A nanobody against a tail assembly chaperone

The nanobody covered a surface of the tail assembly chaperone formed by methionine-rich helices and neighbouring loops carrying several aspartates. All structures described here were computed, and every effect on binding is an estimate that no experiment has checked.

Target sequence: MAAKNDDLRVGYDIVFADGATRKIKPLTIRQLRSFMKVMDKMQDLDTEDTTQSMSDEDIDNMVEAAAIALSKVDKELSEDSDALEDALDLRCFGALMAASMGNDPNLDQ

Starting nanobody: QVQLQESGGGLVQPGGSLRLSCAASGSKYRPFLTGWYRQPPGKQREWVATIFSGGVSDYADSVKGRFAISRDNAKNTVYLQMNDLKPEDTAVYYCNAFVGIEYSWGQGTQVTVSS

This is the structural model for those sequences.
Amino acid sequence: MAAKNDDLRVGYDIVFADGATRKIKPLTIRQLRSFMKVMDKMQDLDTEDTTQSMSDEDIDNMVEAAAIALSKVDKELSEDSDALEDALDLRCFGALMAASMGNDPNLDQ
Amino acid sequence: QVQLQESGGGLVQPGGSLRLSCAASGSKYRPFLTGWYRQPPGKQREWVATIFSGGVSDYADSVKGRFAISRDNAKNTVYLQMNDLKPEDTAVYYCNAFVGIEYSWGQGTQVTVSS
Repeated sequence: MAAKNDDLRVGYDIVFADGATRKIKPLTIRQLRSFMKVMDKMQDLDTEDTTQSMSDEDIDNMVEAAAIALSKVDKELSEDSDALEDALDLRCFGALMAASMGNDPNLDQ
Repeated sequence: QVQLQESGGGLVQPGGSLRLSCAASGSKYRPFLTGWYRQPPGKQREWVATIFSGGVSDYADSVKGRFAISRDNAKNTVYLQMNDLKPEDTAVYYCNAFVGIEYSWGQGTQVTVSS
């Protein structure tokens, strides 16, 4: 339905952990610049150090990426990191990342 | 160019177990957000489980307690251990992941749970 071109950009409805549904469209170029920097921080090269634990830095990066993606959809949430942490789970975060990068997070692929 | 390859599917009786693998290749980066999805016959693909970089994971309610997702960073491989399999678990199982900036899907592996 959303792909009727009369909306010009495909957006995907994503249900967040706070129960709200938000329509996520591909990021603008301005958002993308910031988003790519956070993506770089979340990525590890395959290195000799294989000891891994979820760090507060990993969570902070996830929240920062989500804040960028939500900055034009739910500005108030995007500016409240505690509320944003409560609105995120791994299911919705994966979908949010995919939709933000212009990929269909839905299973119709 | 990133490639994801699923393996480990097959035919199994109800109550049996299988372990699926999702191996990533073609990048210097480790997968940091890997999900398993499944598409039952005649239905849409549905979420099964996700594991984030540091090992935090979550599951769909229908598989909690029976399935376990894990990762081996040295091998760039994510596993889905499936126990106590039921006929409704029959599906093509797909993995996807972010590796670098690339969002990729595997080709799928068939799991059939039948007497």

Residues are numbered sequentially along each chain, without an antibody numbering scheme, and changes always refer to the nanobody. Initially, its CDR1 lay along the target's Q43–D46 loop and adjacent helices, CDR2 covered target M54 and L90, and CDR3 reached target M36, M39, M97 and A98. Each variant was made from the running best and compared with it, and its changes were carried forward only if it did better.

The first variant combined G54S in CDR2 with G100P in CDR3, and predicted affinity fell sharply. G54 had formed a backbone hydrogen bond with target M54, while G100 had grazed target M39 and Q43. The variant could not be placed reliably on the target. Both changes restricted a flexible backbone, which may have distorted the loops.

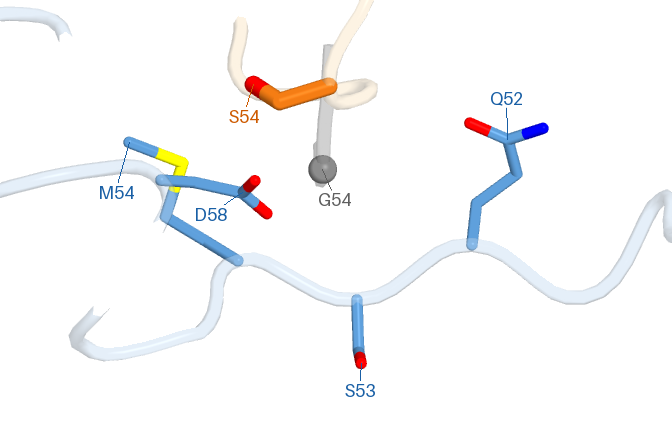
G54S near target Q52, S53, M54 and D58, with the old side chain in gray, the new one in orange and target residues in blue. The close-ups each come from a single predicted structure, whose polar contacts are dashed; the text follows the consensus of the predictions, so the two can differ.

With F52L and S53K in CDR2 and I101F in CDR3, predicted affinity rose. S53 had lacked a stable partner, whereas K53 formed salt bridges with target D44 and D58 and a hydrogen bond to the target's M42 backbone. The larger F101 kept target M36 and added D40, while L52 retained most of the former phenylalanine's contacts. A positive charge between acidic residues plausibly helped, although the nanobody's R30 lost its own salt bridge to target D44. This became the running best.

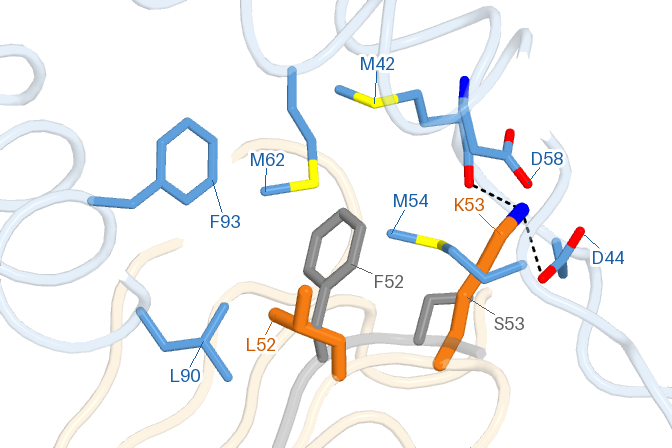
F52L and S53K among target M42, D44, M54, D58, M62 and L90.

Introducing S57D in CDR2 with G100L was expected to reduce affinity. Position 57 remained only marginally in contact with target L90. L100 preserved the glycine's backbone hydrogen bond to target Q43 and added packing there, but neighbouring F101 lost target D40. The leucine may have crowded its loop, or the added negative charge may have suited this acidic target poorly.

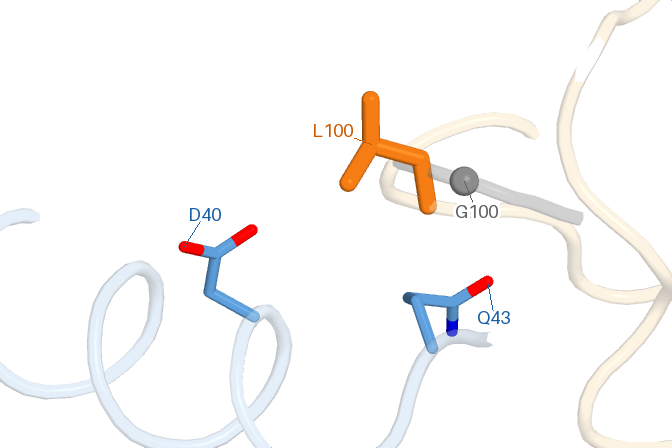
G100L beside target D40 and Q43.

The pairing of D58Q in CDR2 with Y103F in CDR3 increased predicted affinity. The nanobody's D58 had rested on target L90 and, in the starting design, lay near the like-charged target D89. Neutral Q58 hydrogen-bonded to D89 and to the target backbone at L90 and R91, probably replacing repulsion with attraction. F103, lacking the tyrosine hydroxyl, kept target A98 and N103 and added M97. Both changes were retained.

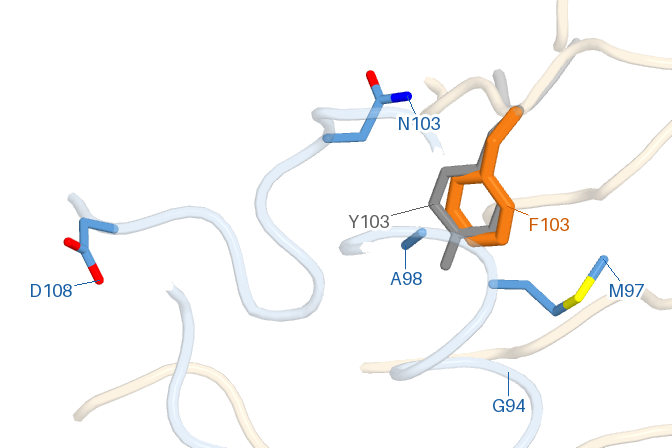
Y103F with target G94, M97, A98, N103 and D108.

A variant carrying K53L, G54T and F98M was predicted to be harmful. L53 still touched target D44 but could form neither the lysine's salt bridges nor its hydrogen bond. T54 traded a backbone hydrogen bond with target Q52 for packing on target S53 and M54. In CDR3, M98 kept the ring's methionine partners and added target F35, so the lost polar contacts offered the clearest explanation.

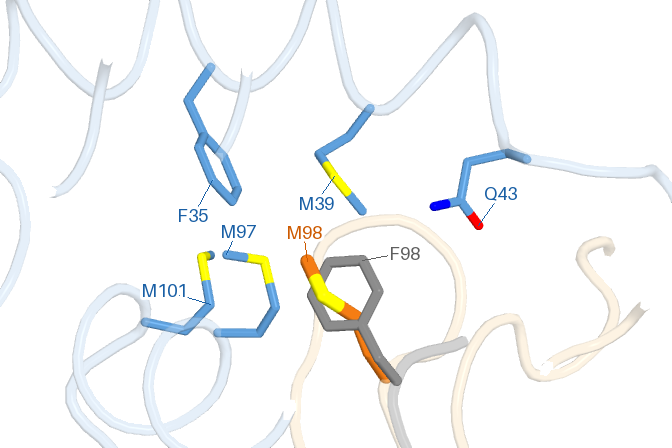
F98M among target F35, M39, M97 and M101.

Predicted affinity dropped steeply when L33G in CDR1 accompanied F101L. L33 had covered target F93 and G94, and F101 had covered target M36, M39 and D40. No dependable binding arrangement emerged for the variant. Removing one hydrophobic side chain and shrinking another probably left too little cover for the helices.

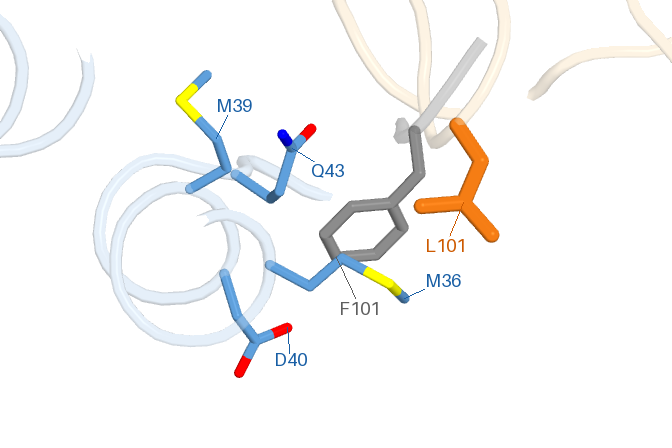
F101L near target M36, M39, D40 and Q43, with the variant overlaid on the earlier design's pose.

Together, S27G and F32N in CDR1 and F98L were expected to reduce affinity greatly. Position 27 had only brushed target D46, but F32 had packed against target M42 and M62, and the small, polar N32 reached only M39. L98 exchanged target M39 for F35. The nanobody shifted, and its K28 lost contact with target L45 and D46, suggesting that the rings had helped to seat it.

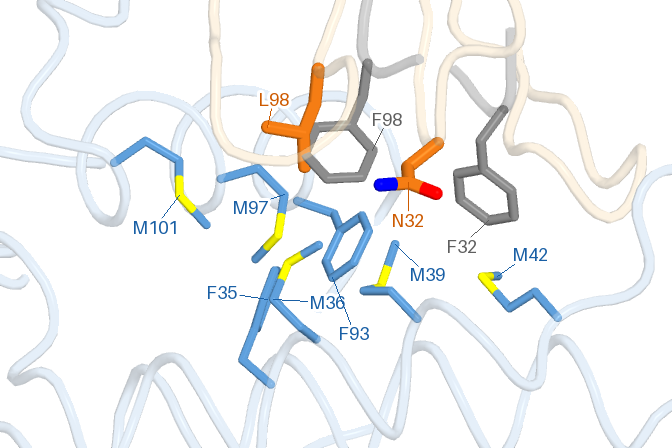
F32N and F98L among target F35, M36, M39, M42, F93, M97 and M101.

Replacing the CDR3 rings through F101M and F103L lowered predicted affinity. M101 on the nanobody kept target M39 but exchanged target M36 and D40 for F35 and M101, while L103 lost target M97. Both replacements were hydrophobic, so the flat shape of phenylalanine may have mattered as well as its nonpolar character.

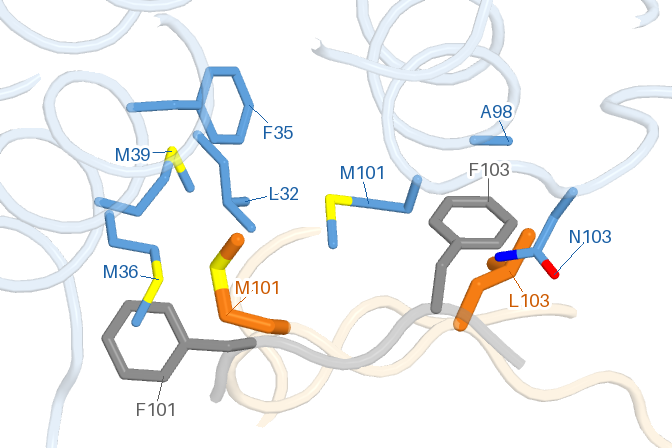
F101M and F103L near target F35, M36, M39, A98, M101 and N103.

The combination of T50V and G54V in CDR2 with F103W brought a large decrease in predicted affinity. V50 packed on target L90 as threonine had. V54 gained packing but lost the backbone hydrogen bond to target Q52, and adjacent K53 lost its salt bridge to target D58. The bulkier W103 touched target G94 instead of M97. Extra volume may have displaced useful interactions in both loops.

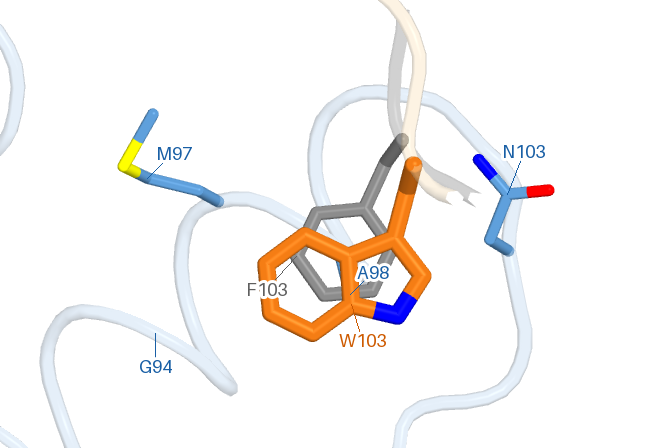
F103W with target G94, M97, A98 and N103.

Predicted affinity fell with R30T in CDR1, F98I and F103T. T30 preserved the backbone hydrogen bond to target D44 but lost the arginine's bond to the target's E48 backbone. I98 kept target M97 while giving up M39 and M101, and T103 lost target M97 despite hydrogen-bonding to N103. These shorter, branched side chains apparently could not span the same surface.

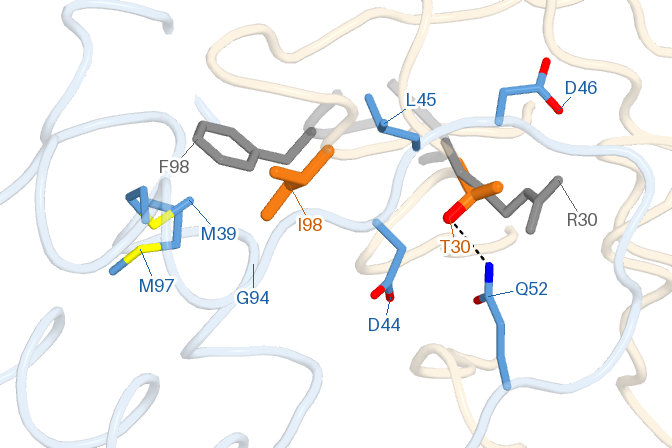
R30T and F98I near target M39, D44, L45, D46, G94 and M97.

Making G55Y and V56L in CDR2 was expected to enhance affinity. G55 had made no lasting contact, whereas Y55 lay against target S53 and M54 and hydrogen-bonded to target D58. Position 56 moved from target M54 to L90, which the nanobody's L52 relinquished. Tyrosine probably suited this mixed surface by offering both a ring and a hydroxyl. The variant became the running best.

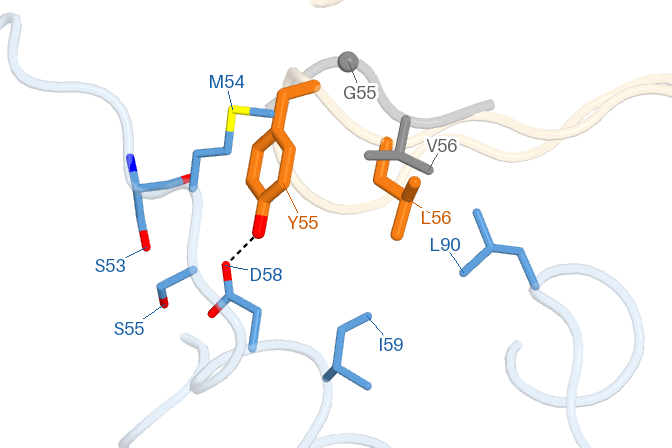
G55Y and V56L beside target S53, M54, S55, D58, I59 and L90.

Pairing K28P in CDR1 with the reversion Y55G decreased predicted affinity. P28 maintained the backbone hydrogen bond to target D46 but lost the lysine's packing on target L45, and G55 lost all the tyrosine's contacts. This was consistent with a useful role for Y55, although the proline could also have contributed.

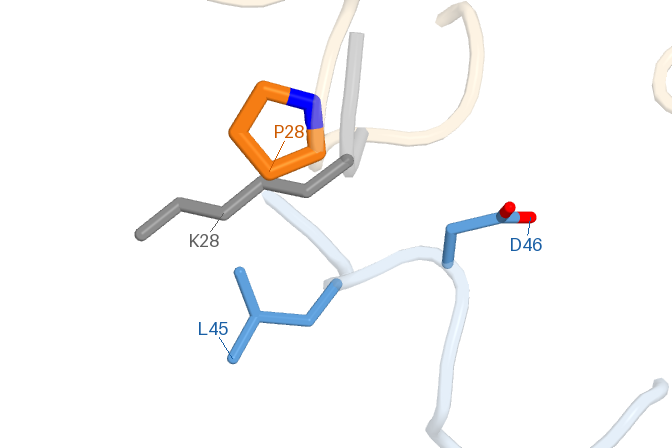
K28P beside target L45 and D46.

The changes Y29D, F98Y and F101S were predicted to be very harmful. Y29 in CDR1 had packed on target Q43 and L45, but D29 only skimmed Q43 and brought negative charge to an acidic loop. S101 scarcely reached the helix that phenylalanine had covered, while Y98 kept its methionine partners but lost target A98. Backbone hydrogen bonds from CDR1 to target D44 and D46 also disappeared, suggesting a broadly loosened interface.

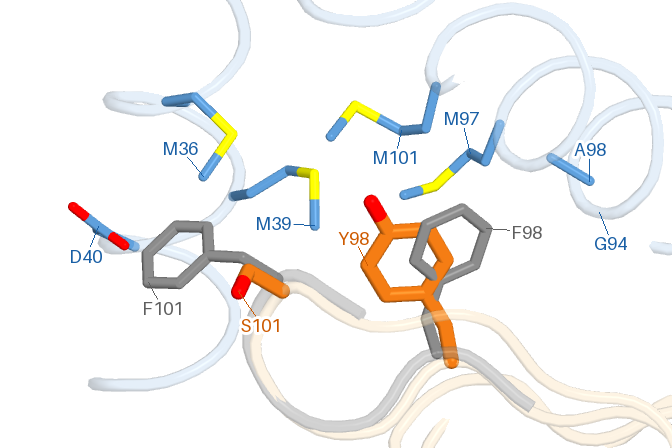
F98Y and F101S among target M36, M39, D40, M97, A98 and M101.

With R30F and Q58K, predicted affinity decreased markedly. F30 retained the arginine's packing along target D44–D46 and its backbone bond to D44, but lost the hydrogen bond to the target's L45 backbone. K58 touched target D89 without forming a salt bridge and lost the glutamine's bond to the target's L90 backbone. These hydrogen bonds may have mattered, though the modest contact differences did not fully explain so large a fall.

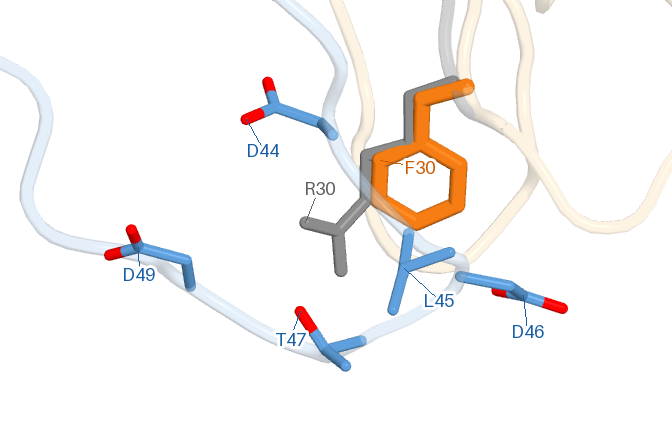
R30F along target D44, L45, D46, T47 and D49.

A large reduction in affinity was expected from R30N, T50L and Y55V. The shorter N30 held target D44 but no longer reached L45 or D46. L50 added target R91 to its contact with L90, and V55 kept packing but could not hydrogen-bond to target D58. The nanobody's K53 also lost packing on target M42 and D58. The added nonpolar contacts apparently did not compensate.

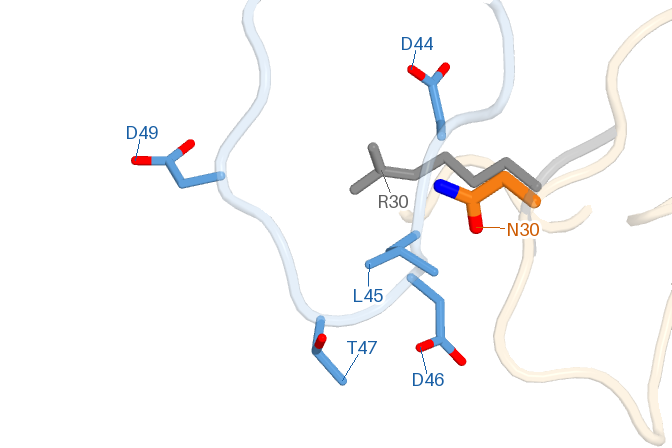
R30N along target D44, L45, D46, T47 and D49.

Predicted affinity fell heavily for F32P, L33Q and G100K, and modelling produced no trustworthy complex. F32 and L33 had covered a largely nonpolar patch including target M39, M42, F93 and M97, while G100 had hydrogen-bonded through its backbone to target Q43. Proline and glutamine were probably poor substitutes on that patch, and lysine may have crowded CDR3.

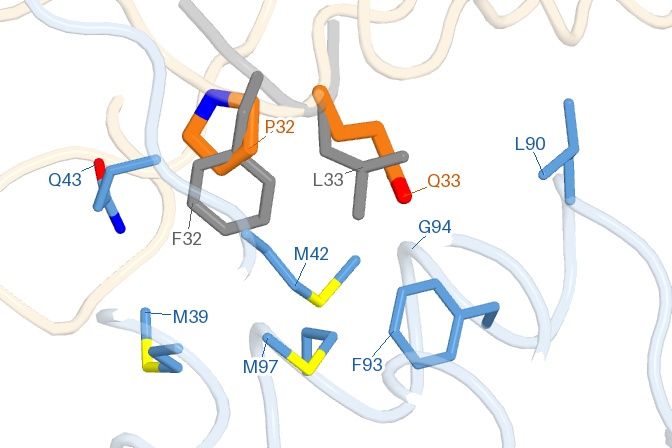
F32P and L33Q near target M39, M42, F93, G94 and M97, with the variant overlaid on the earlier design's pose.

Combining R30T with G54S was predicted to be strongly harmful. T30 held none of the arginine's contacts with target D44–D46. G54 had no persistent partner by this stage, and S54 made only glancing contacts, yet neighbouring Y55 lost its packing on target M54 and its hydrogen bond to target D58. The glycine may therefore have served by shaping CDR2.

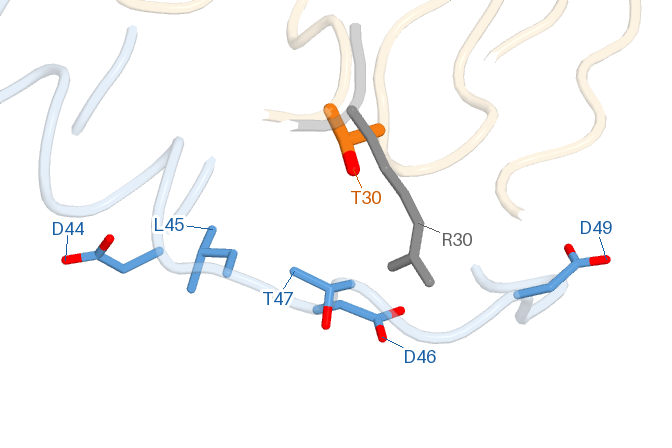
R30T along target D44, L45, D46, T47 and D49.

For F32Y, L52A and F103D, predicted affinity declined sharply. Y32 kept target M39 and M42 but lost Q43 and M97, perhaps because its hydroxyl fitted poorly among the methionines. Position 52 went from faint contacts to packing on target L90. D103 largely withdrew from target A98 and N103, plausibly because a short, charged side chain could not replace the ring's packing.

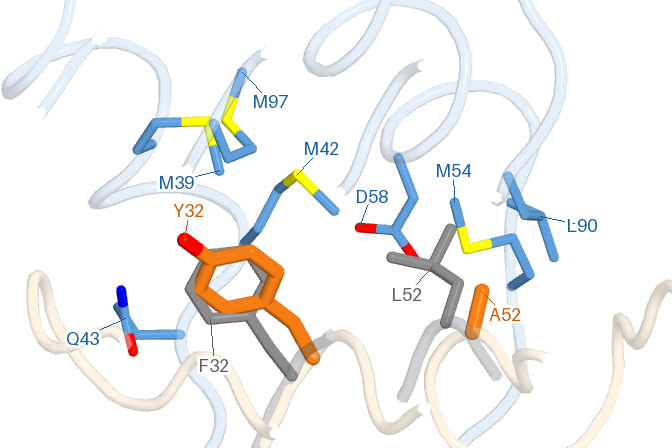
F32Y and L52A among target M39, M42, Q43, M54, D58, L90 and M97.

The overall best design carried F52L, S53K, G55Y, V56L, D58Q, I101F and Y103F. Its interface was modelled with confidence, and its predicted affinity was far higher than that of the starting nanobody.

Final nanobody: QVQLQESGGGLVQPGGSLRLSCAASGSKYRPFLTGWYRQPPGKQREWVATILKGYLSQYADSVKGRFAISRDNAKNTVYLQMNDLKPEDTAVYYCNAFVGFEFSWGQGTQVTVSS

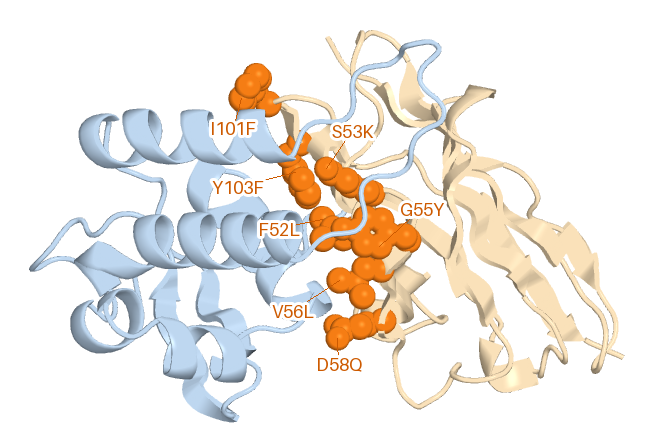
The final complex, with the target in pale blue, the nanobody in pale orange and side chains differing from the start as orange spheres.

Because changes were always made in groups, individual preferences remained inferences. Over the target's helices, the predictions favored a hydrophobic face built from nanobody F32, L33, F98, F101 and F103. Along the target's Q43–D46 loop, they favored the long or aromatic side chains of nanobody K28, Y29 and R30. Around target D58, they favored a positive charge at nanobody position 53 and a hydrogen-bonding ring at 55, and beside target D89 and L90, leucine at 56 and neutral glutamine at 58. They weighed against replacing the nanobody's glycines at 54 and 100, enlarging T50, adding acidic residues at the interface, or exchanging the phenylalanines for smaller, more polar or bulkier side chains.